Engineer: How can a small helical binder cover a surface where alanines, leucines and a methionine lie among charged side chains and exposed loop backbone? The target is Late embryogenesis abundant protein 49 from Arabidopsis thaliana.

Target: MGSSKDSASVTNISVEEHFSVSQSSPGGQFVGPTEEISTAAEALIGRSTTLTEALKAASMNVGHKPVETTDVAAIKEVETRAIGGDIESEGGVTAVASKAVARNQKIGKDNEKTNLGDVIAEIDVKVTRDREVTSEDAEAVIRAELNHSPFNNIIPGGVAESVAAAYKLNHDPSSL

Starting minibinder: QNEEELERLIQIFRIQIIMLIEAIRKLAEAKSPEEREELIEEIYELFRKLAKILKMMLREKRRQ

A model of the two together, with the target as the first chain:
Amino acid sequence: MGSSKDSASVTNISVEEHFSVSQSSPGGQFVGPTEEISTAAEALIGRSTTLTEALKAASMNVGHKPVETTDVAAIKEVETRAIGGDIESEGGVTAVASKAVARNQKIGKDNEKTNLGDVIAEIDVKVTRDREVTSEDAEAVIRAELNHSPFNNIIPGGVAESVAAAYKLNHDPSSL
Amino acid sequence: QNEEELERLIQIFRIQIIMLIEAIRKLAEAKSPEEREELIEEIYELFRKLAKILKMMLREKRRQ
């Protein structure tokens, strides 16, 4: 009479279901949607990172902060270099940034000020030319921030750092 | 157009990775406890922003 066999059967069934279904790799948690991102990244192999993409990266980091004079200087360098010429005084993102800074100086509450991210969003409307970031671009934007910083430093996560990072991607992607 | 936005988000993500690597290098060279604490906070914020960009990429992919 094999009543003890029934106990063994139940145990075996449980193990097989657990083993076949739940034993995905320990990396299963980060396998899901990352494959779609990896495929898109592979399609971009060799694509250079542009000046306006660097501005948008800075917006992701520090775009919530009120736009300031140092930001205007950096934006001017980026926009001038992206379009390959002089920025007309009433056009472009630089003009929007300059007006926002002037207005912000009259405002006491930070939540009423125009933020850097709001200014950078104008790229999609006002900037029709772009190009890849070079070392000269990074040097110029760094100088622009340093010259307008009272602390003689660049903004952490700001435009200059984002342009420098984009240059590193374009010049030596293998260092990643 | 959605493919172009996803491609743009990927490039922004790559830029943020470089900035994270640089912050880690600065942390390794930091000389004072105050500098180290500031860099750890910066690194933490960079991770949070990377996660946000990753979520934006996932949402953009699902719209395709």

Analyst: It has to bury nonpolar surface while leaving polar groups a partner or access to water. All structures and binding effects here are computed predictions, not laboratory observations.

Engineer: Each step modifies the best design so far. What does Q16N/I18V do in helix 1?

Analyst: It ranks lower. Binder Gln16 hydrogen-bonds to target Asn61 and the Ala57 backbone, while Ile18 rests against target Ala165, Lys168, Leu169 and Leu176. With both shortened, the binder cannot be placed reliably, so the cause is unclear.

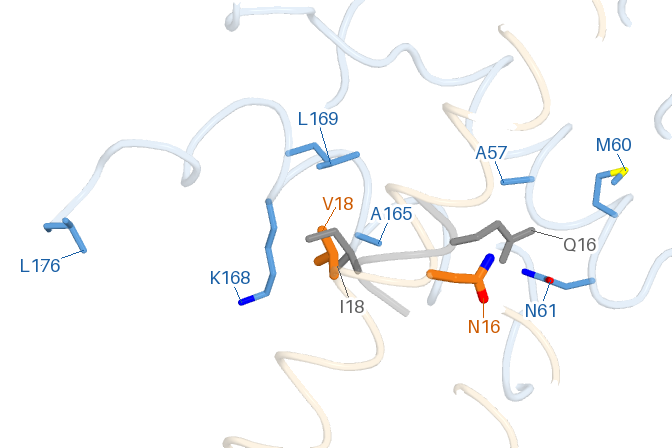
Q16N/I18V near target Asn61 and Leu169, with old side chains gray, new ones orange and target residues blue. Each close-up shows one of several predicted models, with close polar atoms joined by dashes; the text follows the consensus of the predictions, so the two can differ.

Engineer: And R8S/E42Y?

Analyst: That ranks far higher and is kept. Binder Arg8 sits near target Lys56, and Glu42, in helix 2, near target Glu161. Both like-charge pairings disappear, and Tyr42 lies against target Pro156, Gly157 and Glu161, hydrogen-bonding to Glu161 and the Gly157 backbone. Reduced repulsion and new contacts may both contribute.

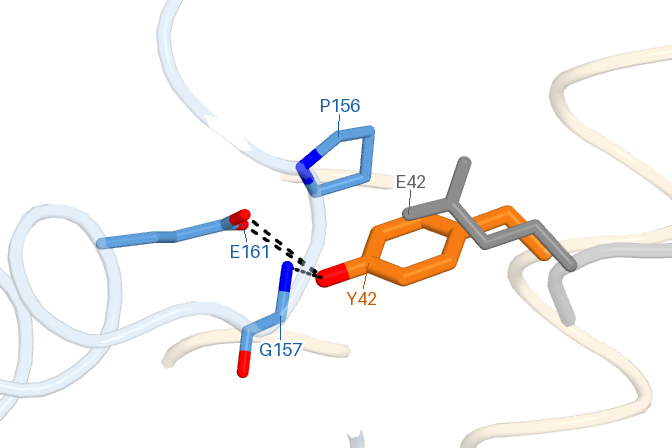
E42Y beside target Pro156, Gly157 and Glu161.

Engineer: What about E7L/I15R/I18W?

Analyst: It is predicted to be very harmful, leaving no dependable pose. Beforehand, binder Glu7 forms a salt bridge with target Arg47, and Ile15 nestles among target residues including Ala57, Ala166 and Leu169. Burying arginine there is plausibly costly, though the substitutions are not separated.

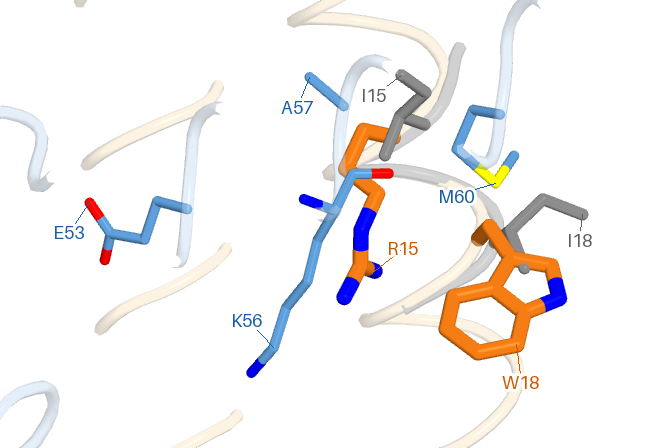
I15R/I18W with target Glu53, Lys56, Ala57 and Met60, the old binder overlaid on the new pose.

Engineer: How does Q16N/E22D/K49S fare?

Analyst: It is expected to help, and carries forward. Binder Lys49 only grazes the target, whereas Ser49 hydrogen-bonds to target Asn61 and the Met60 backbone. Binder Asn16 retains the bond to Asn61, while Asp22 gives up a salt bridge to target Lys168. Short polar groups may fit well around Asn61.

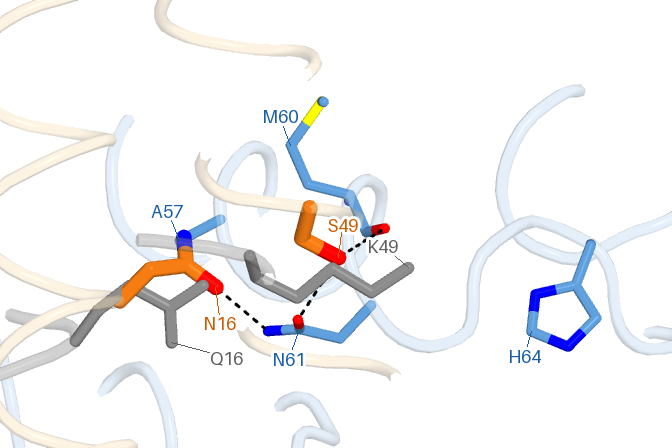
K49S/Q16N near target Met60 and Asn61.

Engineer: What comes of N16M/K26R/I53N?

Analyst: It is predicted to be harmless, but is not adopted. Binder Met16 trades the bond to target Asn61 for contact with Met60, which binder Asn53 now scarcely reaches. Arg26 gains a salt bridge to target Glu161. Gains and losses may cancel.

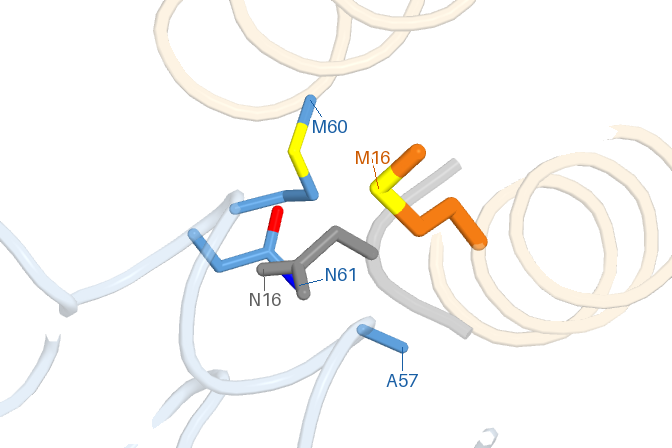
N16M beside target Ala57, Met60 and Asn61.

Engineer: And M19I/P33G/I53L?

Analyst: The ranking hardly moves, so nothing is kept. Binder Ile19 preserves methionine's contacts with target Glu161 and Ser162 and adds Ala165. Leu53 still meets target Met60, and binder position 33 has no lasting contact either way.

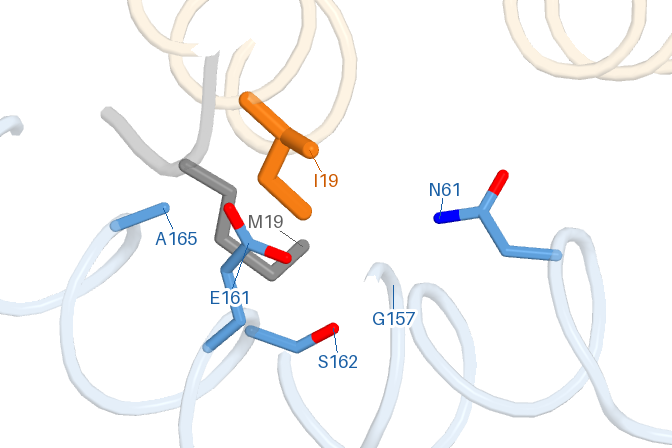
M19I near target Glu161, Ser162 and Ala165.

Engineer: What does S8K/M19N/L46H do?

Analyst: It is predicted to destabilize the complex. Binder Lys8 loses serine's hydrogen bond to target Glu53 and returns positive charge beside Lys56, probably a penalty. Binder Asn19 exchanges packing for a bond to target Ser162, His46 remains peripheral, and Tyr42 loses its hydrogen bonds.

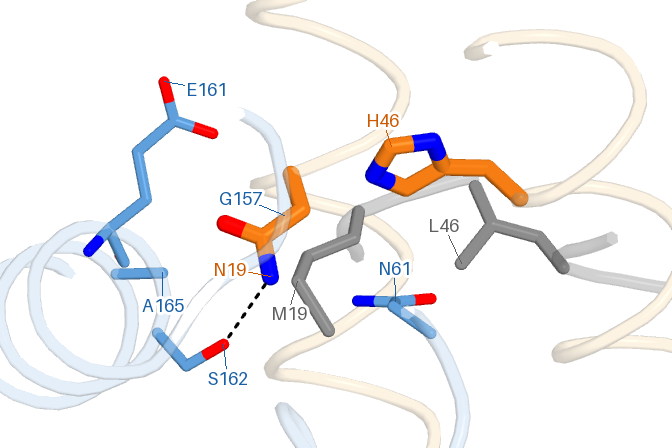
M19N/L46H near target Asn61, Gly157 and Ser162.

Engineer: How about E7Q/I18W/Y42N?

Analyst: It ranks about level and is set aside. Binder Gln7 hydrogen-bonds to target Arg47, and Trp18 extends isoleucine's contacts to target Ile13 and Val15. Asn42 keeps only the contact with target Pro156, so the additions may offset losing tyrosine.

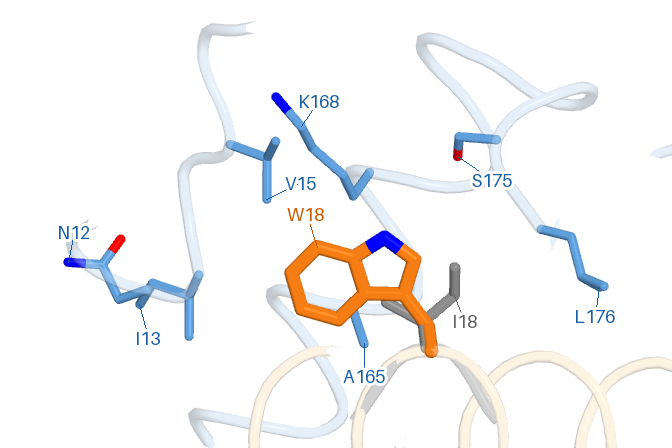
I18W with target Ile13, Val15 and Leu176, the old binder overlaid on the new pose.

Engineer: And E7V/Q11V/S49Y?

Analyst: That is inferior by the score. Both valines touch target Leu44, but binder Gln11's hydrogen bond to the target Arg47 backbone disappears. Tyr49 bonds to the target Asn61 backbone while losing serine's hold on Met60. The new packing apparently cannot repay those losses.

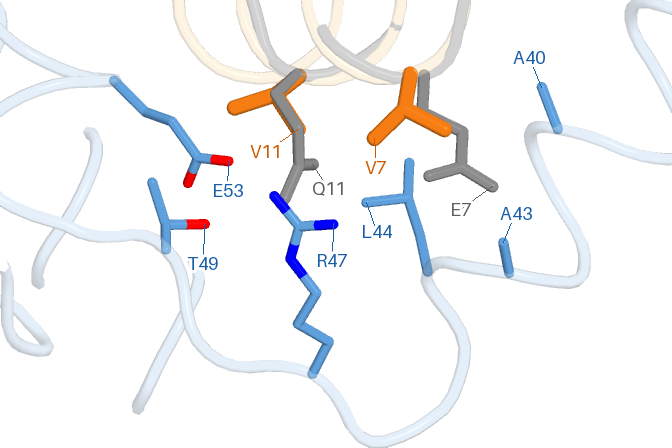
Q11V/E7V with target Leu44, Arg47 and Glu53, the old binder overlaid on the new pose.

Engineer: What happens with Q11F/S49Y/I53V?

Analyst: It is expected to hurt badly. Binder Phe11 spreads over the target loop from Arg47 to Thr49 but cannot hydrogen-bond to it, perhaps leaving buried backbone without a partner. Tyr49 again replaces serine's bonds and may share the blame, while Val53 still meets target Met60.

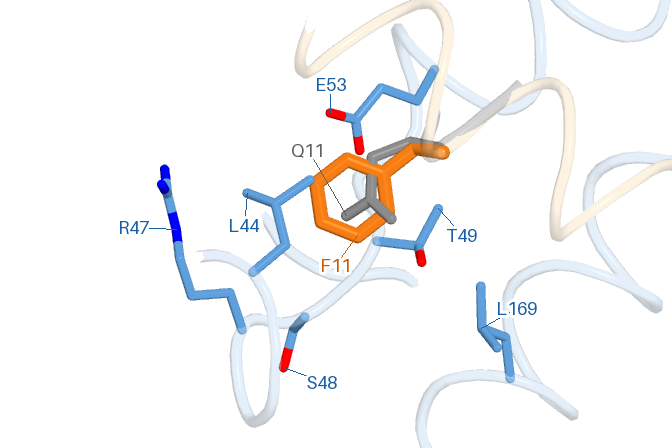
Q11F with target Arg47, Ser48 and Thr49, the old binder overlaid on the new pose.

Engineer: And I12L/M19Q/Y42W?

Analyst: It ranks far lower. Binder Leu12 keeps the same neighbours, Gln19 hydrogen-bonds to target Asn61 and Ser162, and Trp42 covers target Pro156 and Gly157 without tyrosine's bonds. Burying a polar amide may be costly, but the contacts do not fully explain so large a drop.

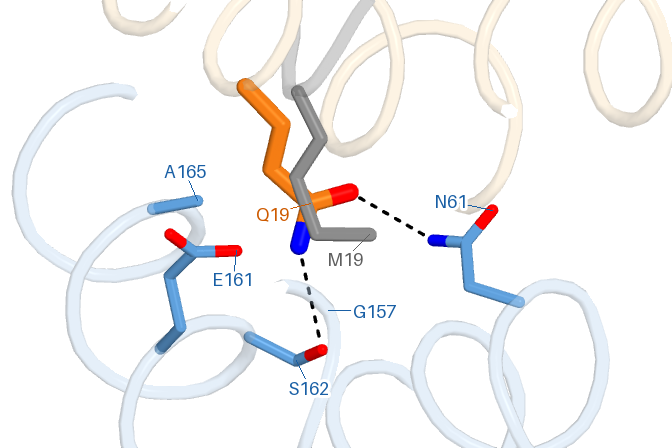
M19Q beside target Asn61, Ser162 and Ala165.

Engineer: What about I17A/M19I?

Analyst: The predicted effect is neutral, and the best design so far stands. Binder Ala17 still reaches target Leu176, and Ile19 again adds target Ala165, suggesting that either isoleucine or methionine suits that position.

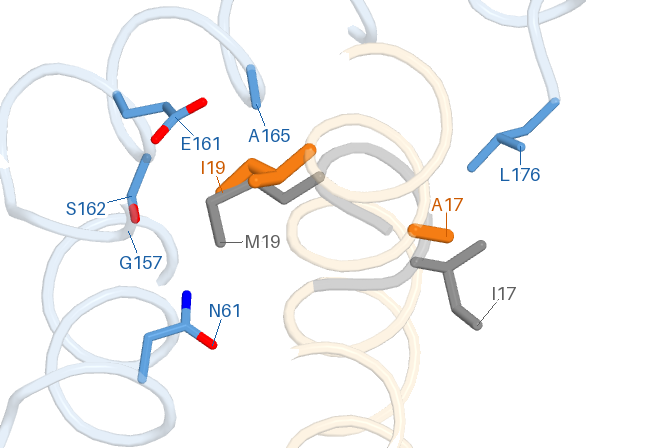
M19I/I17A near target Ser162, Ala165 and Leu176.

Engineer: How does E3R/I18V/I53L compare?

Analyst: It is slightly superior by the score and is kept. Binder position 3 has no lasting contact before or after, Val18 keeps isoleucine's partners, and Leu53 stays against target Met60. These contacts leave the small gain unexplained.

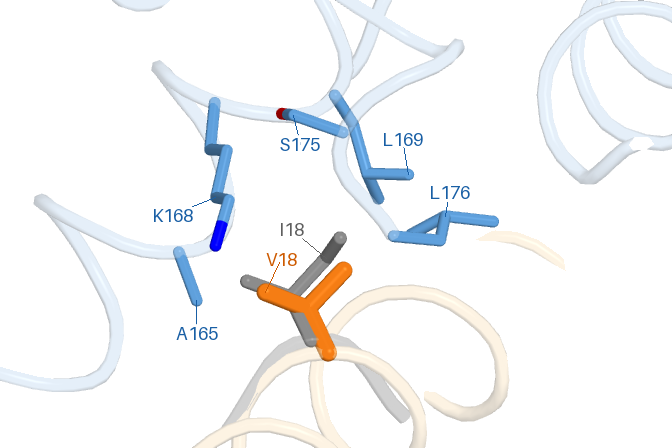
I18V among target Ala165, Lys168, Leu169 and Leu176.

Engineer: And Q11H/I12Y/I15S?

Analyst: It is predicted to destabilize the complex greatly, and no trustworthy pose emerges. It replaces binder Gln11, which bonds to the target Arg47 backbone, and the isoleucines covering target Glu53 and Ala57. Crowding at position 12 and lost nonpolar surface at 15 are possible causes.

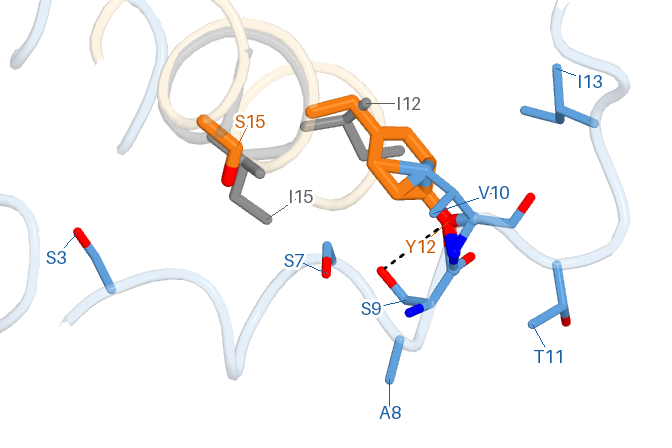
I12Y/I15S with target Ser7, Val10 and Ile13, the old binder overlaid on the new pose.

Engineer: Which design is best overall?

Analyst: The one carrying E3R/R8S/Q16N/I18V/E22D/E42Y/K49S/I53L, which ranks far above the start and has a confidently predicted interface. It includes Q16N/I18V, a pair that ranks lower on the starting design, so context appears to matter.

Its sequence: QNREELESLIQIFRINIVMLIDAIRKLAEAKSPEEREELIEYIYELFRSLAKLLKMMLREKRRQ

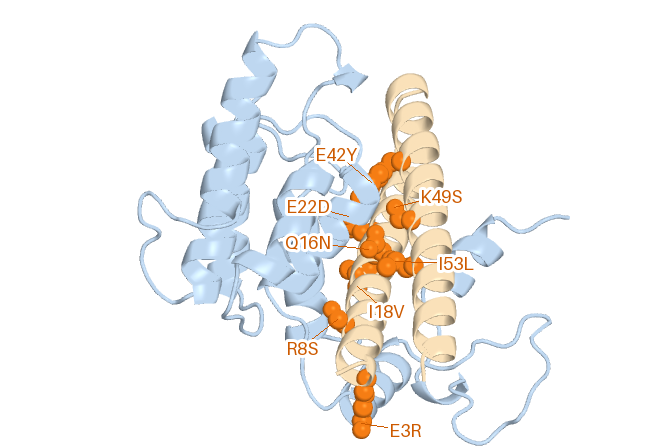
The whole complex, with the target pale blue, the binder pale orange and side chains that differ from the start as orange spheres.

Engineer: What does this target want from a binder?

Analyst: The predictions favor a nonpolar face on helix 1: Ile12 and Ile15 over target Ala57, valine or isoleucine at 18 against target Leu169 and Leu176, and methionine or isoleucine at 19 beside target Ser162. From helix 2, Leu53 and Met56 cover target Met60.

Around that face they favor well-placed hydrogen bonds: binder Ser8 to target Glu53, Gln11 to the target Arg47 backbone, Asn16 and Ser49 to target Asn61, and Tyr42 to target Gly157 and Glu161.

They disfavor like charges at binder positions 8 and 42, charged or polar residues at 15, amides at 19, and a nonpolar residue at 11 combined with tyrosine at 49. Because every step combines substitutions, each of these preferences remains an inference.